The target was a dinitrogenase iron-molybdenum cofactor biosynthesis protein from Euryarchaeota.

Target sequence: MRIGIPVMDKNGYESIIGQHFGRVPYFAIVDMEKKDISFIDNTSEHFGGMGKPPELLRSNDVEIMLCSALGPKAIQLFESYGIEIFVGASGTVRNTMEQWKNGNLREATDANACKEHRH

Starting nanobody, numbered sequentially along the chain: QVQLVESGGGLVQAGGSLRLSCAASGYTSSILRMGWYRQAPGKERELVAGIFISVDVTYYADSVKGRFTISRDNAKNTVYLQMNSLKPEDTAVYYCAARLRGNRPVLYWGQGTQVTVSS

A model of the two together, with the target as the first chain:
Amino acid sequence: MRIGIPVMDKNGYESIIGQHFGRVPYFAIVDMEKKDISFIDNTSEHFGGMGKPPELLRSNDVEIMLCSALGPKAIQLFESYGIEIFVGASGTVRNTMEQWKNGNLREATDANACKEHRH
Amino acid sequence: QVQLVESGGGLVQAGGSLRLSCAASGYTSSILRMGWYRQAPGKERELVAGIFISVDVTYYADSVKGRFTISRDNAKNTVYLQMNSLKPEDTAVYYCAARLRGNRPVLYWGQGTQVTVSS
């Protein structure tokens, strides 16, 4: 299981999360099986910051994104790539991972999927 | 294909407890997460609780936090919902759901089990 987190720097688990997935310079990739962290550049040259990040994360086998907030249209877009969203993250990657592990982040994607795709 | 069978629903007085079970069968090795959703008459289906299978990360709707506990038994591909301090507002049909790994935002659903909390 690989987790994507929008970040402002490449400082391992101390990297600061960004507030808008389309405007951050990097994504942190946490591999829960290998127990390591890596980074990818958010180099979107052709979109206003929304349409490229879901493809980028999916091509890196990201299944879950943890972020501070996300709008309904962006949630639907990430869902269409099979990426599930949890919101309410704050602080560093370390803080965000702890929030997620302790159940302190909120699921954003299943409510929309439940309403639209019951099968 | 995955099939989900819920059990343990029933009638209980306010303040009481129930334990729901959801047994998964079929192609269960690819389950990413399982969860419980509920739907009261005339209302939309809403998340209650979920669990990521490989890492035992749990999450809850705010309305049930501290009262409900989701857990699992890997040996039997079964998840449980322990519901304590039940309120009349918890009255609903409770559905088990599973998300398989992949690039499609599709949940598999059980048939549902009725929970009725009387005052």
């Amino acid at each position: 299981m690989r987790i994507g987190i929008p970040v402002m720097d490449k400082n391992g688990y101390e990297s600061i999360i960004g507030q808008h997935f389309g405007r951050v310079p990097y994504f942190a990739i946490v591999d829960m099986e290998k127990k390591d962290i890596s980074f990818i550049d958010n180099t979107s040259e052709h979109f206003g910051g929304m349409g490229k990040p879901p493809e980028l994360l999916r091509s890196n086998d990201v299944e879950i994104m943890l972020c501070s907030a996300l709008g309904p249209k962006a949630i639907q877009l990430f869902e269409s790539y099979g990426i599930e969203i949890f919101v309410g993250a704050s602080g560093t990657v370390r803080n965000t991972m702890e929030q997620w592990k302790n159940g302190n982040l909120r699921e954003a994607t299943d409510a929309n999927a439940c309403k639209e795709h019951r099968h | 294909q995955v099939q989900l069978v819920e059990s343990g629903g029933g009638l209980v007085q306010a303040g009481g407890s129930l334990r729901l079970s959801c047994a998964a069968s079929g192609y269960t090795s690819s389950i990413l997460r399982m969860g419980w959703y509920r739907q009261a008459p005339g209302k939309e289906r809403e998340l209650v609780a979920g669990i990521f299978i490989s890492v035992d990360v749990t999450y809850y709707a705010d309305s049930v936090k501290g009262r409900f506990t989701i857990s699992r038994d890997n040996a039997k591909n079964t998840v449980y919902l322990q519901m304590n301090s039940l309120k009349p507002e918890d009255t609903a049909v409770y559905y088990c759901a599973a998300r398989l790994r992949g690039n499609r935002p599709v949940l598999y659903w059980g048939q549902g089990t009725q929970v009725t909390v009387s005052s």

Every structure and every effect on binding described here was a computational prediction, not a measurement.

The first candidate carried L32F, at a CDR1 leucine that only grazed target M1, E63 and E84. Versus the starting design, it was predicted to be the weaker binder. No reliable pose emerged, possibly because the aromatic ring was too bulky for the position. The starting design remained the template, the best design so far and the basis for the next edit.

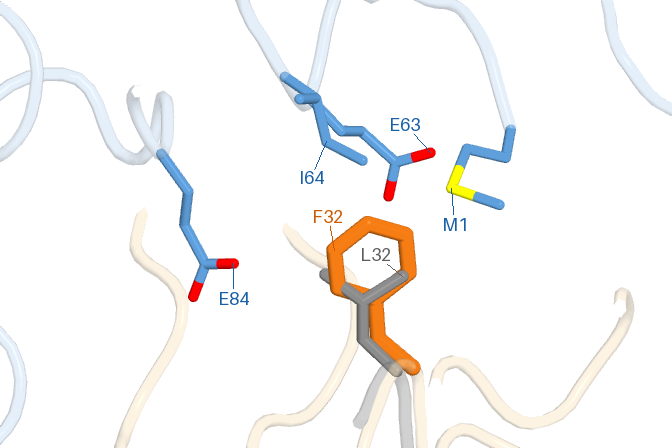
L32F beside target M1, E63, I64 and E84, with the old side chain gray, the new one orange and target residues blue. Only one of the repeated predictions is pictured each time, with dashes for its possible hydrogen bonds; a bond that most other predictions lack is treated as absent in the text.

R33H replaced a CDR1 arginine that lay against target E84 and formed salt bridges with E84 and E107. The variant showed greatly reduced predicted binding and could not be placed with confidence. Histidine is short and mostly uncharged, so it probably could not pair with these carboxylates.

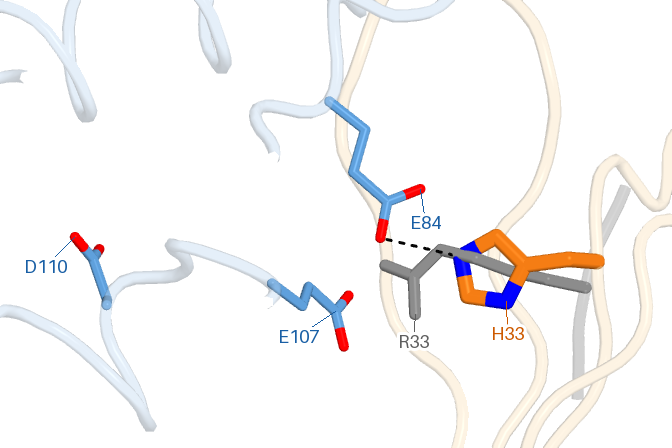
R33H near target E84, E107 and D110.

L32M changed the leucine that brushed target M1, E63 and E84. Compared with the template, the computed outcome was negative for binding. Methionine is also hydrophobic, but the candidate had no dependable pose whose contacts could explain the loss.

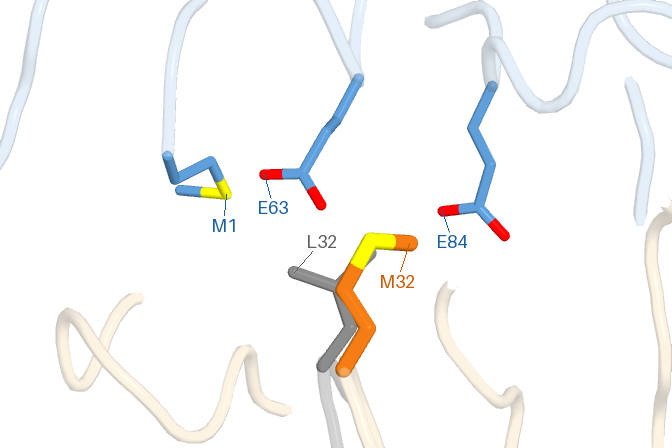
L32M beside target M1, E63 and E84.

R33K put lysine in place of the arginine bridging target E84 and E107. Set against the template, it was a far stronger predicted binder, and it became the new template. K33 kept the salt bridges and the packing against E84, while binder P105 eased away from target E79. The contacts did not explain so large a gain, though the smaller charged group may have fitted better between the glutamates.

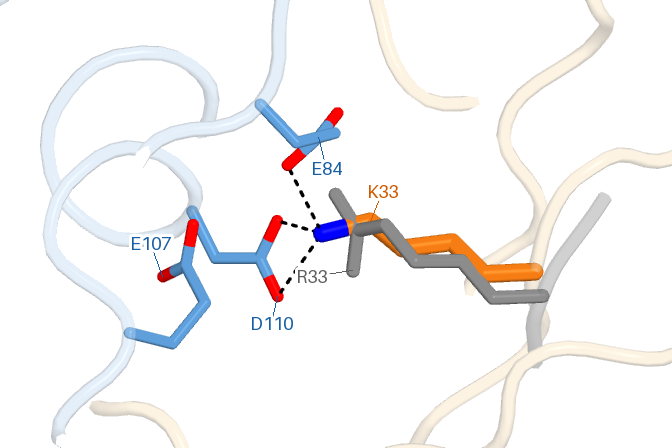
R33K near target E84, E107 and D110.

F52E altered a CDR2 phenylalanine nestled against target M1, I64, F86 and W100. Versus the template, this candidate was expected to bind far more weakly. It gave no trustworthy pose, probably because a carboxylate pays heavily for shedding water against a nonpolar patch.

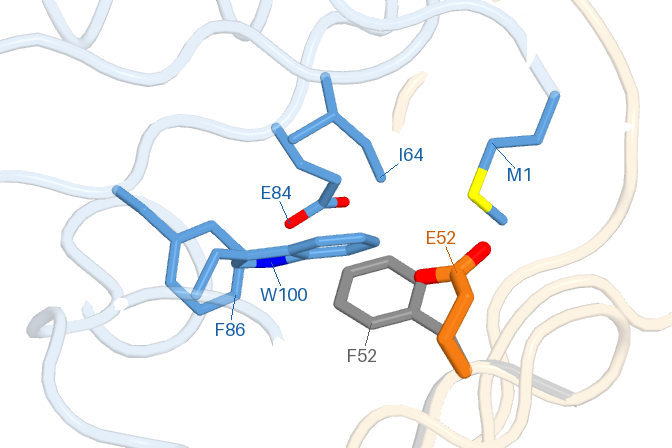
F52E laid onto the earlier design's pose, with target M1, I64, E84, F86 and W100.

L32M was then made in the K33 template, where the leucine rested against target E63. The variant showed reduced binding in the prediction. M32 reached both E63 and E84 of the target, so the added contact brought no net benefit. Leucine's branched shape may have supported CDR1 better than either a flexible chain or a ring.

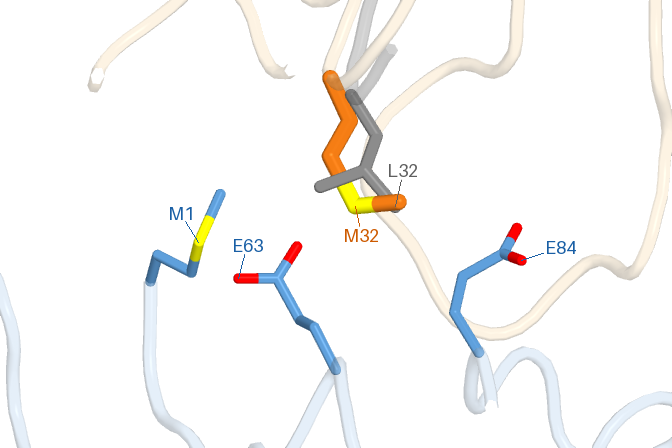
L32M with target M1, E63 and E84.

R99L replaced a CDR3 arginine that packed against target E84 and formed a salt bridge with it. The computed effect on binding, relative to the template, was negative. L99 still touched E84 but could not pair with its charge. Binder K33 also stopped packing against E84, while P105 met target G82. In this template, the positive charge near E84 appeared to be useful.

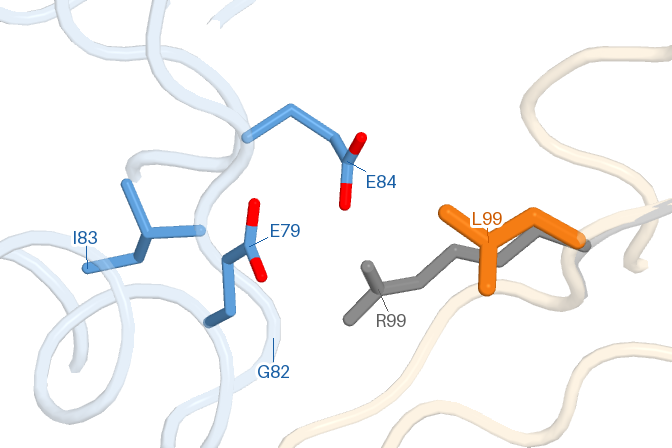
R99L near target E79, G82, I83 and E84.

R101L+L107I combined two CDR3 edits: binder R101 had formed a salt bridge with target E63, whereas L107 had no lasting target contact. Set against the template, the pair gave a weaker predicted binder. L101 merely leaned on E63, I107 made no stable contact, and packing against target M1 passed from binder F52 to L32. The lost salt bridge was a plausible cause, but neither edit was tested alone.

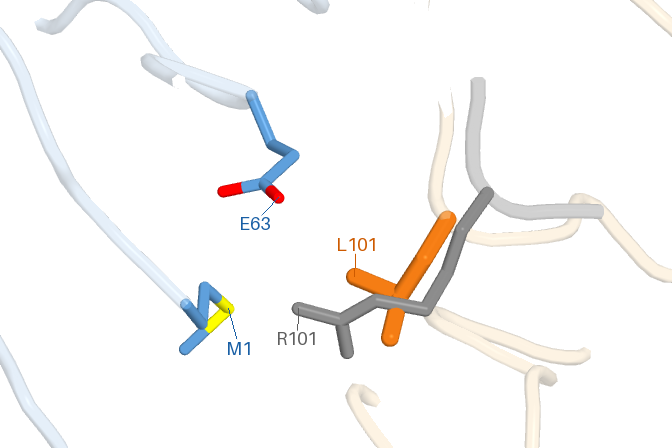
R101L beside target M1 and E63.

P105R changed a CDR3 proline in glancing contact with target E79. Versus the template, it was predicted to be the stronger binder, and the edit was carried forward with K33. R105 lay along E79 and formed salt bridges with target E79 and E84. New hydrogen bonds also joined binder Y37 and Y59 to target E107, and binder R99 to the backbone of target G82. A long, positive side chain probably suited acidic groups that proline could not engage.

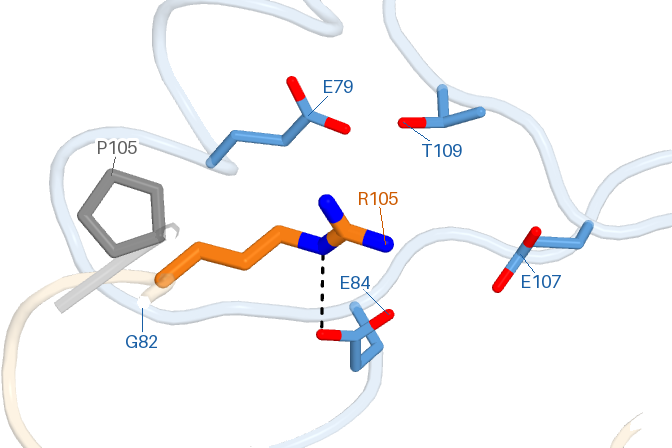
P105R near target E79, G82, E84, E107 and T109.

F52L exchanged the ring contacting target M1, I64, F86 and W100 for leucine. The variant showed lower modelled binding than the template. L52 touched the same residues, but binder Y37 and Y59 lost their hydrogen bonds to target E107. A different shape in the hydrophobic patch may have subtly changed how the nanobody sat.

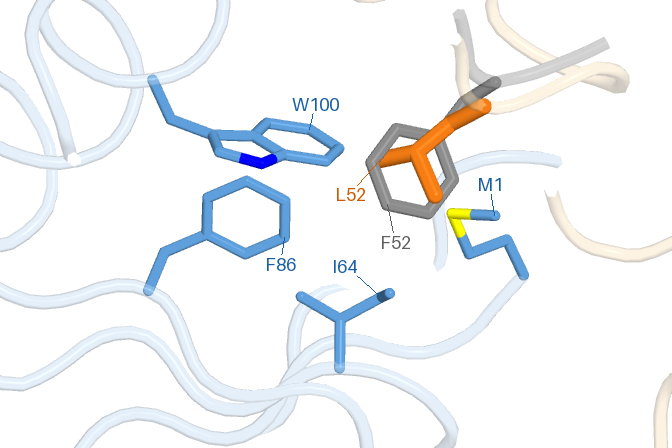
F52L among target M1, I64, F86 and W100.

G102P replaced a CDR3 glycine whose backbone hydrogen-bonded to target R58. Against the template, the computed outcome was strongly negative for binding. P102 made no steady contact and the pose shifted. Binder R101 and R104 now packed against target E63, but R104 also approached the like charge of R58. Binder Y37 lost its bond to target E107, and R99 lost its hold on target G82. The loop probably depended on glycine's flexibility or small size.

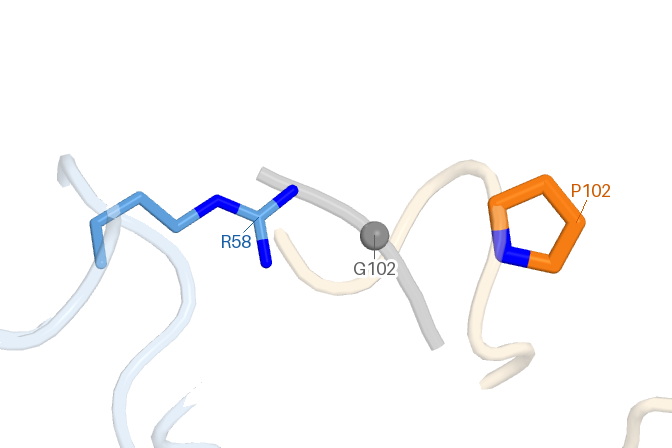
G102P beside target R58.

R105T shortened the CDR3 side chain that formed salt bridges with target E79 and E84. Set against the template, the candidate was a weaker binder in the model. T105 hydrogen-bonded to the backbone of E79 and touched target G82, while binder Y59 lost its bond to target E107. These neutral contacts apparently did not make up for the charge pairing.

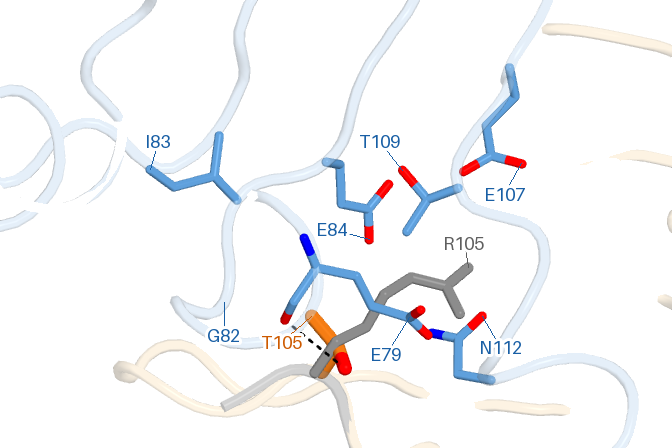
R105T near target E79, G82, I83, E84, E107, T109 and N112.

V57R altered a CDR2 valine that sat against target W100 and K101. Versus the template, it was predicted to be much the weaker binder, and no convincing pose was found. Arginine probably spoiled a compact nonpolar contact while bringing positive charge close to the target's lysine.

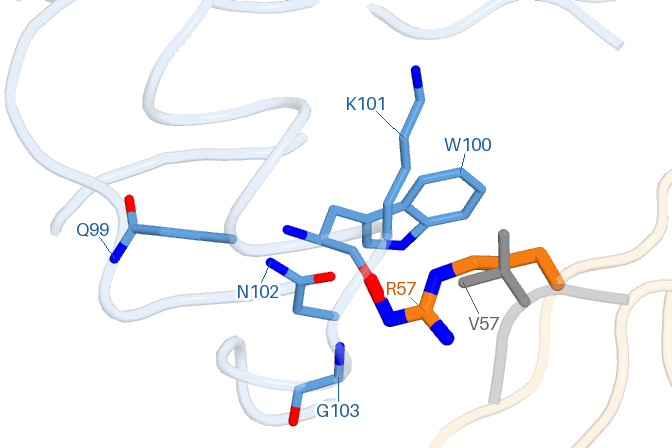
V57R near target Q99, W100, K101, N102 and G103.

Y59V replaced a CDR2 tyrosine that lay against target F86 and E107 and hydrogen-bonded to the latter. The variant showed sharply reduced predicted binding. V59 retained only F86, and binder R99 no longer packed against target G82, although binder S54 gained a hydrogen bond to target E33. Tyrosine's reach and hydroxyl seemed to let it serve both an aromatic and an acidic neighbor, which valine could not do.

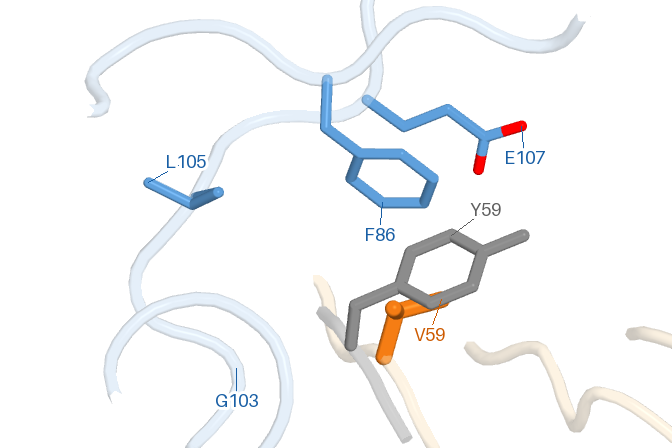
Y59V near target F86, G103, L105 and E107.

F52I+R99K changed both the CDR2 ring on target M1, I64, F86 and W100 and the CDR3 arginine engaging target G82 and E84. The computed outcome was positive for binding, and this candidate, which retained K33 and R105, became the template. I52 kept M1, I64 and F86 but gave up W100. K99 preserved the G82 contacts and the E84 salt bridge and added packing against E84, while framework W109 of the binder gained a hydrogen bond to the backbone of target E116. Either edit might have refined the fit, but their contributions could not be separated.

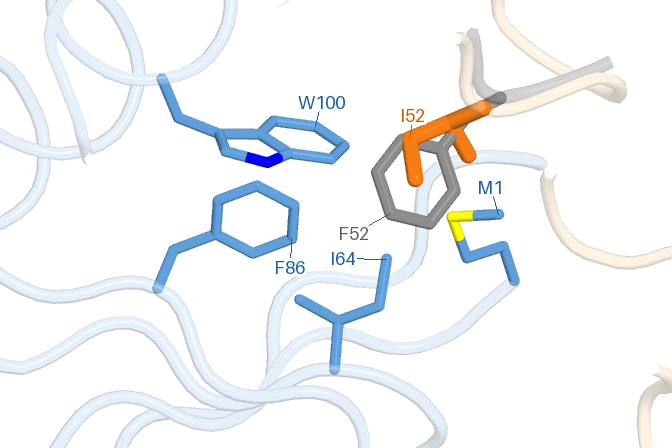
F52I among target M1, I64, F86 and W100.

K99F replaced the lysine that hydrogen-bonded to the backbone of target G82 and paired with E84. Set against the template, it was a roughly equivalent predicted binder, and K99 was kept. F99 rested on target T109 instead, and binder W109 lost its bond to target E116. Binder R105 picked up a salt bridge with E84 that it lacked in this template, perhaps offsetting part of the loss.

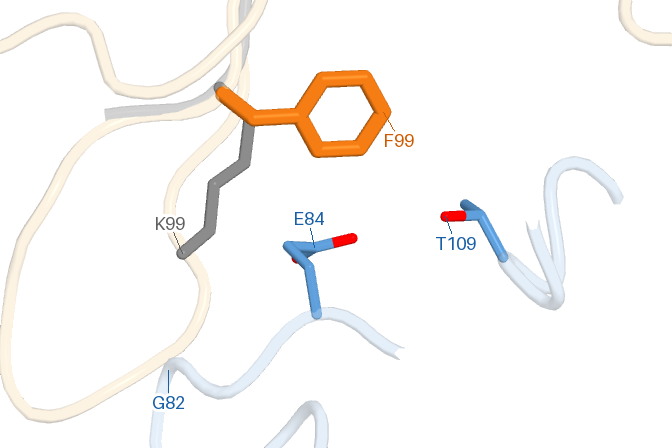
K99F near target G82, E84 and T109.

G102I placed a branched side chain on the CDR3 glycine bonded through its backbone to target R58. Versus the template, the variant was expected to bind more weakly. I102 had no stable contact and the pose moved, costing binder K99 its contacts with target G82 and Y37 its bond to target E107. Binder R104 reached target G82 and the backbone of V62, but also neared the positive R58. The resemblance to G102P suggested that this turn needed glycine.

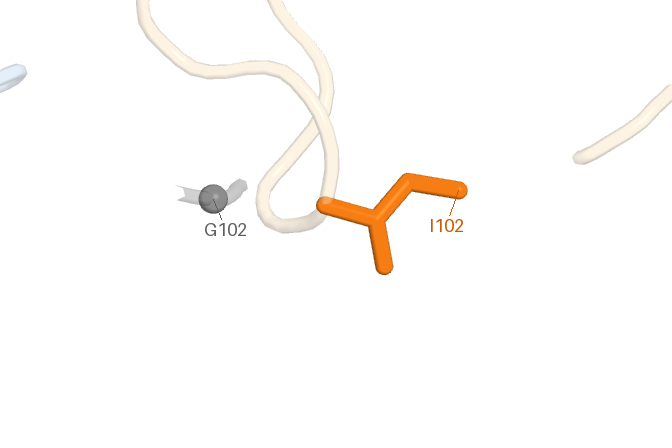
G102I with the old binder laid onto the new pose and no target residue close enough to be drawn.

K99P put proline in place of the CDR3 lysine contacting target G82 and E84. The variant showed essentially unchanged predicted binding, and the template stood. P99 kept only the packing against E84, and binder W109 lost its bond to target E116. Meanwhile, binder L32 settled against target E63 and E84, and Y37 against target A111. Unlike in the earlier R99L candidate, charge at position 99 seemed dispensable, possibly because R105 now supplied another positive group nearby.

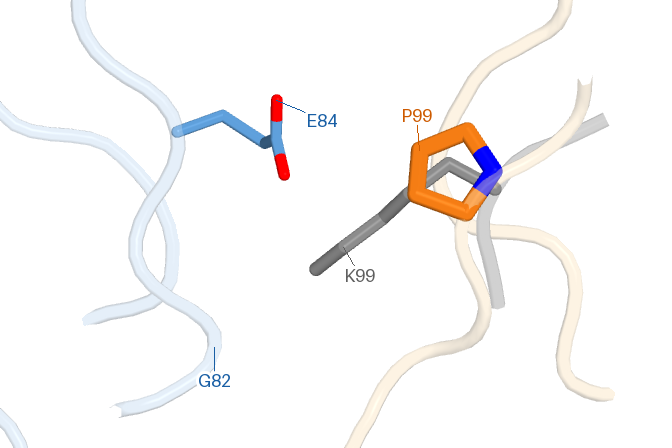
K99P beside target G82 and E84.

The best design overall was R33K+F52I+R99K+P105R, which had a confidently modelled interface and was predicted to bind far better than the starting nanobody.

Final sequence: QVQLVESGGGLVQAGGSLRLSCAASGYTSSILKMGWYRQAPGKERELVAGIIISVDVTYYADSVKGRFTISRDNAKNTVYLQMNSLKPEDTAVYYCAAKLRGNRRVLYWGQGTQVTVSS

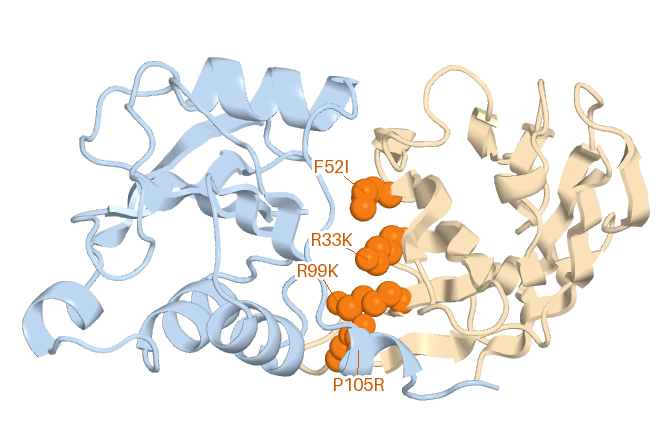
The whole final complex, with the target pale blue, the binder pale orange and side chains that differ from the start as orange spheres.

The predictions favored a binder that met the target's glutamates with positive charge. Lysine served best at binder position 33, between target E84 and E107, and arginine at 105, against target E79. Keeping binder R101 opposite target E63 also looked prudent, although the evidence came from a paired edit. Position 99 was more forgiving in the final background, accepting lysine, phenylalanine or proline.

On the target's nonpolar patch of M1, I64, F86 and W100, the predictions favored hydrophobic CDR2 side chains: phenylalanine at 52, or isoleucine together with K99, a compact valine at 57, and a tyrosine at 59 spanning target F86 and E107. They also favored leucine at binder position 32 and glycine at 102, whose backbone bonded to target R58. The changes to avoid were charged residues at 52 or 57, loss of charge at 33 or 105, a short side chain at 59, and rigid or bulky replacements for G102.